# Mutating a nanobody against a Citrobacter Hpt domain

The target was an Hpt domain-containing protein from Citrobacter.

Target sequence: MPASANNLQHTLPVLDEIDAARAAYEYEKIKRLAHQLKSSCASMGMRSASRMCAALEQQPLADFSLREEVQLSLTEVEMWLAKENLSRLAEAEHQK

Starting nanobody, numbered sequentially along the chain: QVQLQESGGGLVQAGGSLRLSCAASGNTSSIYDMGWYRQAPGKEREFVASIIRGYLTLYADSVKGRFTISRDNAKNTVYLQMNSLKPEDTAVYYCAVMRGFPGGGIGDPDYWGQGTQVTVSS

Predicted starting complex, target first:
Amino acid sequence: MPASANNLQHTLPVLDEIDAARAAYEYEKIKRLAHQLKSSCASMGMRSASRMCAALEQQPLADFSLREEVQLSLTEVEMWLAKENLSRLAEAEHQK
Amino acid sequence: QVQLQESGGGLVQAGGSLRLSCAASGNTSSIYDMGWYRQAPGKEREFVASIIRGYLTLYADSVKGRFTISRDNAKNTVYLQMNSLKPEDTAVYYCAVMRGFPGGGIGDPDYWGQGTQVTVSS
Repeated sequence: MPASANNLQHTLPVLDEIDAARAAYEYEKIKRLAHQLKSSCASMGMRSASRMCAALEQQPLADFSLREEVQLSLTEVEMWLAKENLSRLAEAEHQK
Repeated sequence: QVQLQESGGGLVQAGGSLRLSCAASGNTSSIYDMGWYRQAPGKEREFVASIIRGYLTLYADSVKGRFTISRDNAKNTVYLQMNSLKPEDTAVYYCAVMRGFPGGGIGDPDYWGQGTQVTVSS
């Protein structure tokens, strides 16, 4: 099942750190951050983004936009989370 | 339901080339990633290459520089161009598909083809 909102909030700052590390050519830092983000993406059901993180681990200078792919995936996750929150609110209202 | 049809396998001399194809049909709107795995006799199935979201490629180290994965943008079809083939590339090659959100477990393909034999003679 998709991850909690906590995983989503944690994911965005890691993307900023990856962008900064790439700009600074800090290859080992990119690998570590990509490894961390890979698990977070998988937990949120963002399997394509998780594989892109695996690619970045393998090839820190790979010519692709992880940010663009993660942002697309996050839009999809945000829609799912909104649906889940509406379900929880409806359930809580029903219990009153 | 996604159905996968592989083609292009065969026998080839070392140093030669083959092009594998995999066409997906059925509920293809749910497909995020397509790729190739292979299994040699007595070995575990191993990752070969994938195309993520239809554009980002990822390769196993053992094939990088020799194999190229690509996609037909108008179809749910991927290709594996296999150049500079070695006897070590001999295996059954499987097409695999991963669906989009909400997904299953990490890294495991959701659908597999039947496989196509590639044999590279020395």

All structures and outcomes here are computed predictions, and none has been tested experimentally.

## 1. I52M

The binder bearing I52M was predicted to stick to the target worse than the reference, which was the starting design. In CDR2, I52 had packed against the target's S48, R51 and M52. The mutant had no reliable pose, so its contacts could not be compared. A branched side chain may fit this helical surface better than long, flexible methionine.

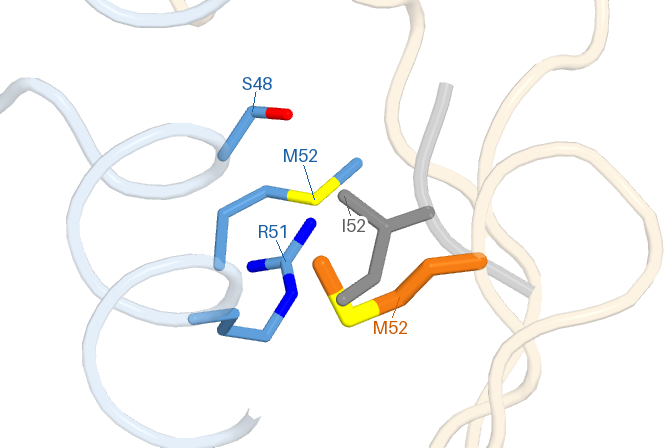
I52M near target S48, R51 and M52, with the old side chain in gray, the new one in orange and target residues in blue. Dashes in these pictures mark polar contacts in a single prediction; some don't hold up in repeat predictions, and the text doesn't count them.

## 2. I106V

I106V made no real difference to predicted binding. This CDR3 residue rested against the target's A42 as either isoleucine or valine, so the extra carbon seemed dispensable. The reference kept I106.

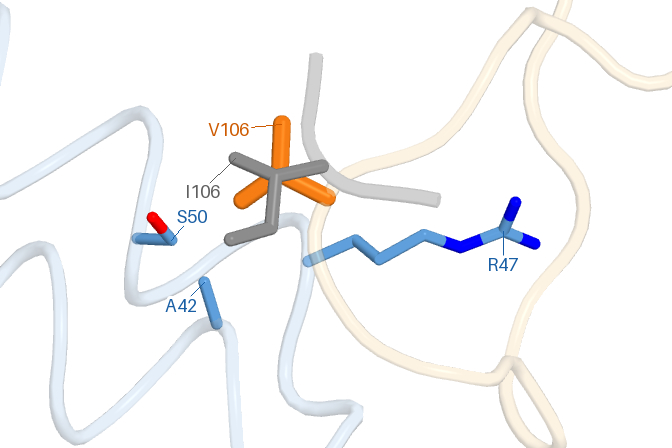
I106V with target A42, R47 and S50.

## 3. M98K

After M98K, the binder was predicted to hold on more loosely than the reference. M98, in CDR3, had lain against the target's R47 and R51. Lysine would bring a positive charge close to both arginines, and repulsion may explain why no dependable pose emerged. The mutation was dropped.

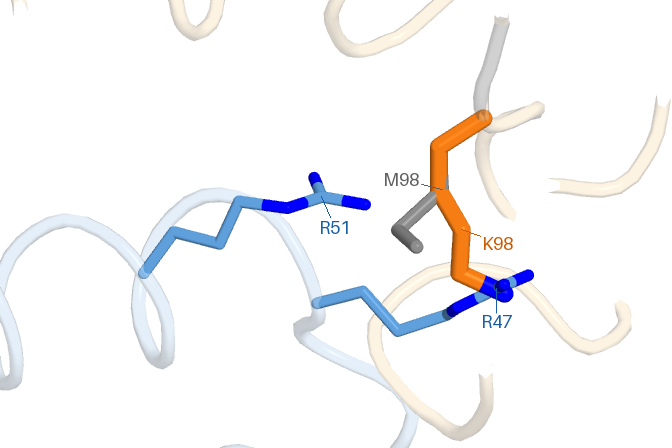
M98K laid onto the earlier design's pose, beside target R47 and R51.

## 4. M98D

The candidate carrying M98D was predicted to stick better than the reference. Where methionine had only packed against target R47 and R51, aspartate formed salt bridges with them. The binder's L58 also picked up contact with target R51, and its P102 with target V77. Together with the lysine result, this suggested that charge mattered at position 98. The candidate became the new reference.

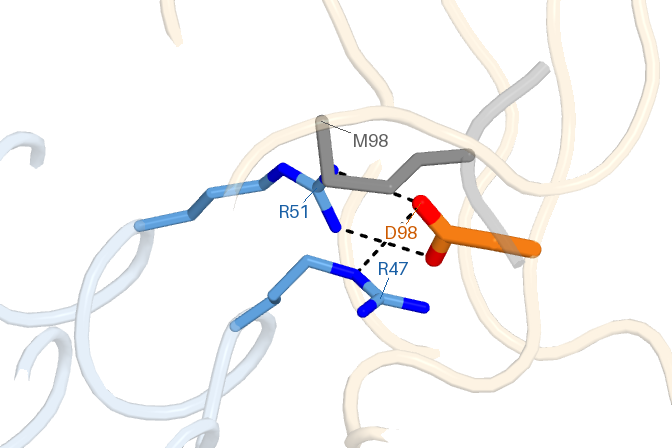
M98D beside target R47 and R51.

## 5. G100S

G100S made predicted binding far worse. The backbone of G100, in CDR3, had hydrogen-bonded directly to the backbone of target R47 and S48, and the serine version could not be placed with confidence. Glycine has no side chain and can bend in ways other residues resist, so it probably allowed that close approach. G100 stayed.

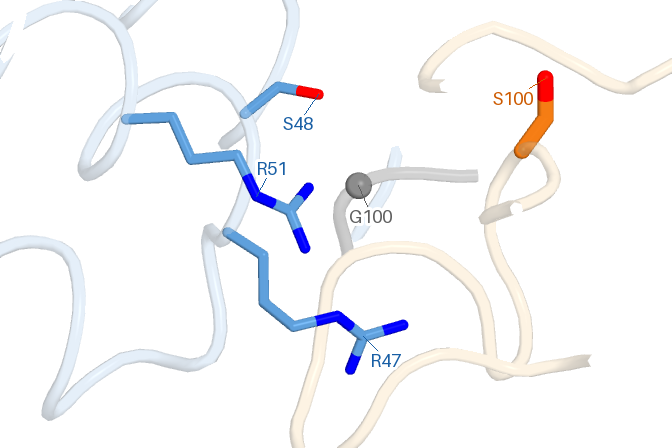
G100S laid onto the earlier design's pose, near target R47, S48 and R51.

## 6. R99S

With R99S, the binder's modelled grip was looser than the reference's. R99, in CDR3, had only grazed target S48, and serine made no lasting contact. Elsewhere, the binder's T57 gained a backbone hydrogen bond to target Q59, and packing on target R51 was gained by D98 and lost by L58. These changes did not clearly explain the decline, though arginine may have helped shape the loop. R99 was retained.

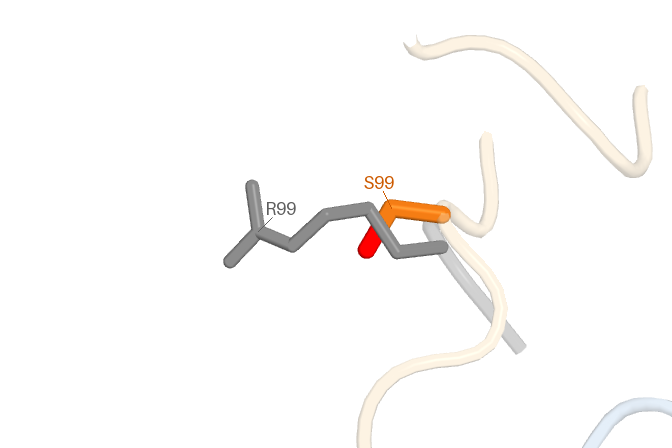
R99S, with no target residue close enough to be drawn.

## 7. F101L

The binder bearing F101L was expected to stick less well than the reference. F101, in CDR3, had packed on the target's E76 and W80 while making a backbone hydrogen bond to R47. Leucine merely brushed R47. The binder's L58 also lost contact with target R51, although T57 gained a backbone hydrogen bond to target Q59. Leucine is hydrophobic too, but probably lacked the reach and flat face of the ring, so F101 stayed.

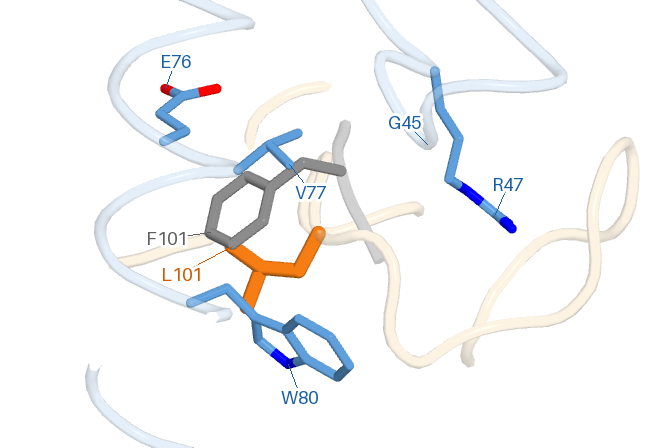
F101L with target G45, R47, E76, V77 and W80.

## 8. G107R

G107R weakened predicted binding and was discarded. Both glycine and arginine made only marginal contact with target R47 from this CDR3 position. The binder's P102 came away from target V77, while D33 gained packing on target R51 and F101 on target G45. The contacts gave no clear cause, but a positive charge near R47 or a less flexible loop could have contributed.

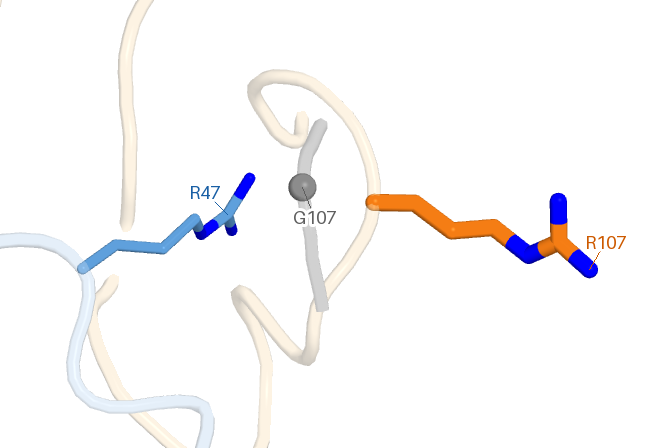
G107R near target R47.

## 9. I52L

After I52L, the binder was predicted to hold on about as tightly as the reference, which stayed in place. Leucine kept the packing on target R51 and M52 but lost S48, and the pose shifted. The binder's R53 gave up a salt bridge to target E76 and hydrogen-bonded to S48, while F101 moved from target W80 to M79. Its P102 left target V77, and T57 gained a backbone hydrogen bond to target Q59. Gains and losses apparently balanced, and branched leucine was tolerated where methionine had not been.

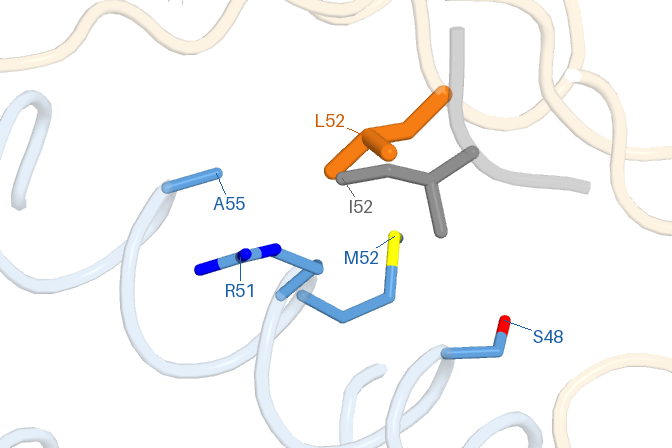
I52L with target S48, R51, M52 and A55.

## 10. Y32F

The candidate with Y32F was predicted to stick better than the reference. In CDR1, Y32 had hydrogen-bonded to and packed on target E76. Without the hydroxyl, the ring lay against target S48, R51 and M52 instead, and the pose shifted.

The binder's T57 gained hydrogen bonds to target Q59, including through the backbone. Lost were the hydrogen bond from D33 to target S48, the salt bridge from R53 to target E76 and the packing of L58 on target R51. A plain aromatic ring plausibly suited methionine and the carbon stem of arginine, though the rearrangement as a whole may have mattered. This candidate became the reference.

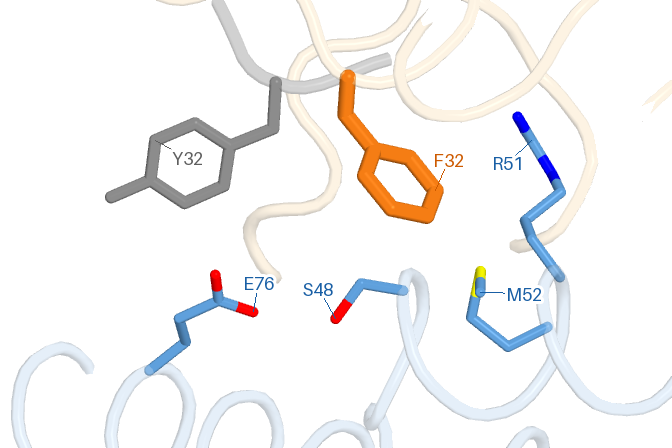
Y32F with target S48, R51, M52 and E76.

## 11. G100R

G100R made the binder far worse at binding in the predictions. Glycine's backbone hydrogen bond to target S48 disappeared. Arginine instead formed salt bridges with target E69 and E76, packed on L72 and hydrogen-bonded to S73. The binder's F32 moved from target R51 to E69, its R53 lost hold of E69, and framework residues Y37 and F47 met target R51.

The new salt bridges looked attractive, but as with serine, adding a side chain probably disrupted the close backbone fit. The reference kept G100.

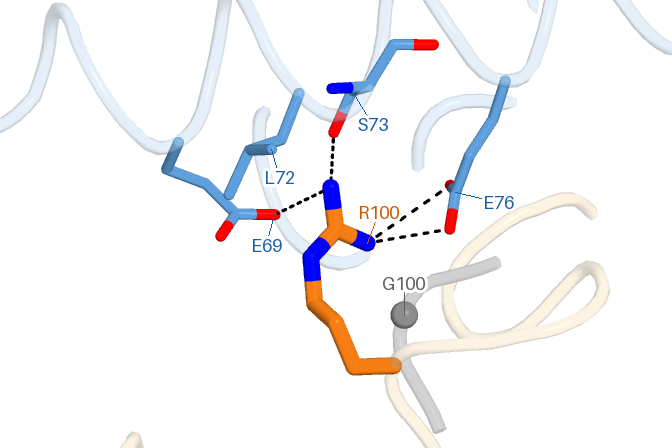
G100R, with the old binder laid onto the new pose, near target E69, L72, S73 and E76.

## 12. L58S

After L58S, the binder was expected to hold the target more loosely than the reference did. L58, in CDR2, had packed on target A54 and Q58, whereas serine scarcely reached Q59. Its neighbours suffered too: I52 lost packing on target R51, T57 a hydrogen bond to target Q59, and Y59 a backbone hydrogen bond to target Q58. Leucine's nonpolar bulk seemed to seat this whole stretch, and it was kept.

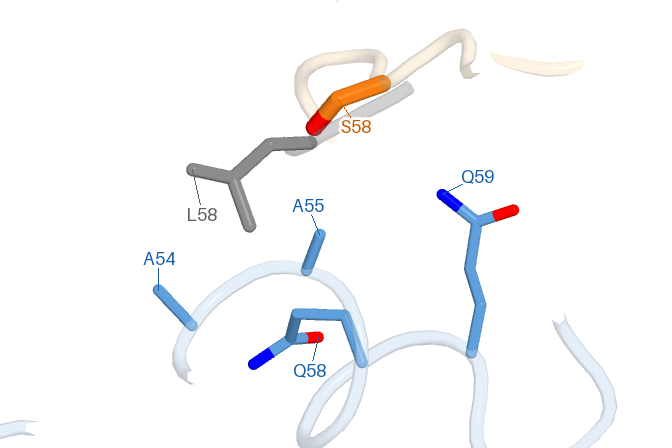
L58S with target A54, A55, Q58 and Q59.

## 13. D33E

The binder bearing D33E was predicted to stick better than the reference. Both acids formed a salt bridge from CDR1 to target R51, and the only other change was the loss of the backbone hydrogen bond between the binder's F101 and target R47. The contacts alone did not explain the gain, though the longer glutamate may have reached R51 with less strain. D33E was carried into the new reference.

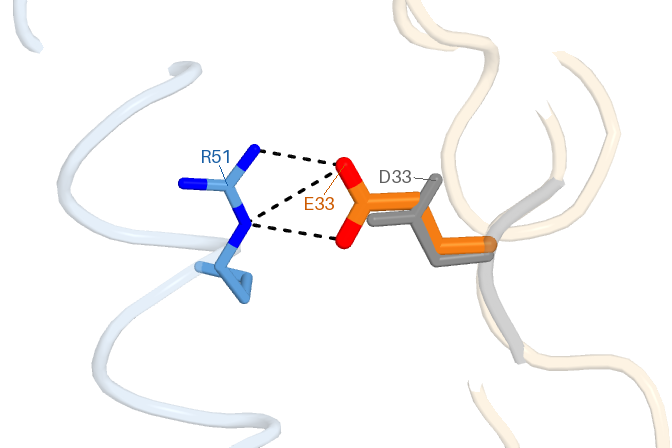
D33E beside target R51.

## 14. G105F

G105F left predicted binding about the same. This CDR3 position hardly met target R47 with or without the ring, although the binder's F101 regained its backbone hydrogen bond to R47. The added bulk apparently found nothing to pack against, and the mutation was not adopted.

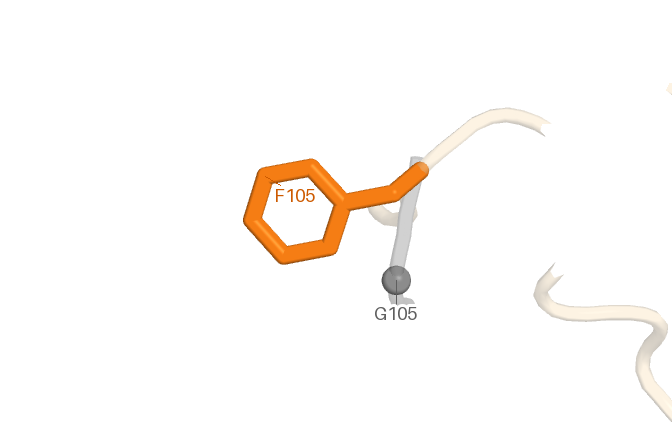
G105F, with no target residue close enough to be drawn.

## 15. I106V

With I106V on the updated reference, the binder was predicted to hold on about as tightly as before. By now, neither isoleucine nor valine made steady contact with the target, which probably explained the indifference. The binder's K64 gained packing on target Q58, and F101 its backbone hydrogen bond to target R47, without a clear benefit. I106 stayed.

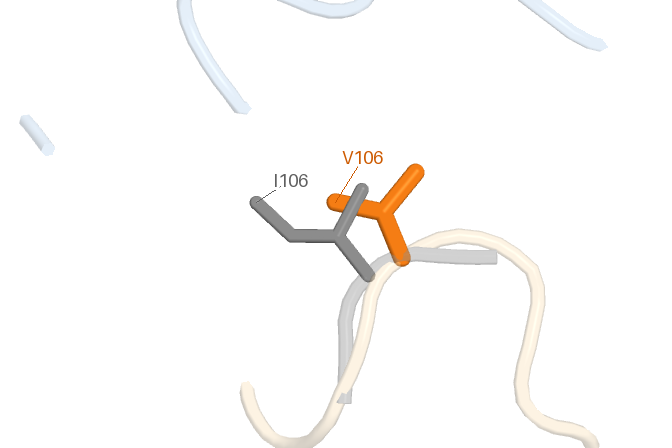
I106V, with no target residue close enough to be drawn.

## 16. Y55F

The candidate carrying Y55F was predicted to stick as well as the reference. In CDR2, tyrosine had lightly touched target M52 and F64, and phenylalanine was similarly peripheral at D63 and F64. The binder's F101 again recovered its backbone hydrogen bond to target R47. The hydroxyl seemed to matter little here, and the reference was unchanged.

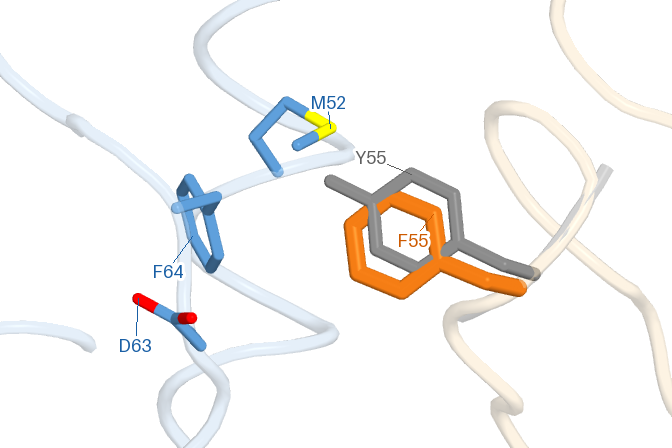
Y55F near target M52, D63 and F64.

## What this target wants from a binder

The best design combined Y32F, D33E and M98D. It was predicted to bind far better than the starting nanobody, with moderate confidence in the modelled interface.

Final sequence: QVQLQESGGGLVQAGGSLRLSCAASGNTSSIFEMGWYRQAPGKEREFVASIIRGYLTLYADSVKGRFTISRDNAKNTVYLQMNSLKPEDTAVYYCAVDRGFPGGGIGDPDYWGQGTQVTVSS

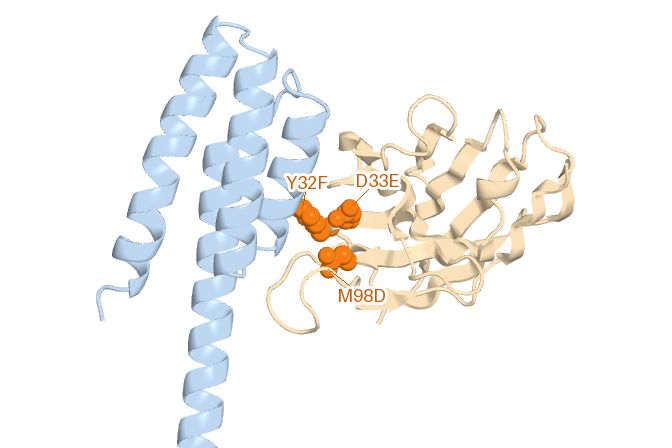
The final complex, with the target in pale blue, the binder in pale orange and the side chains that differ from the start as orange spheres.

The predictions favored acidic side chains facing the target's arginines. In the final model, the binder's D98 paired with target R47 and its E33 with target R51. They also favored nonpolar packing along the same helix: phenylalanine at binder position 32 against target S48, R51 and M52, isoleucine or leucine at 52 against R51, and leucine at 58 against A54 and Q58.

In CDR3, the predictions favored glycine at 100, bonded backbone to backbone with target S48, and an aromatic ring at 101, which ended up on target E76. Other contacts came from positions that were never mutated. The binder's R53 paired with target E69, L56 covered target M52, A55 and F64, and P102 lay on target E76, V77 and W80. T57 and Y59 hydrogen-bonded to target Q59 and Q58 respectively, while G103 and D108 made backbone hydrogen bonds to target R47.

The predictions argued most strongly against a side chain at binder position 100. They also disfavored positive charge at 98 or 107, methionine at 52, and smaller residues at 58, 99 or 101. The mutations tried at the peripheral positions 55, 105 and 106 made little predicted difference.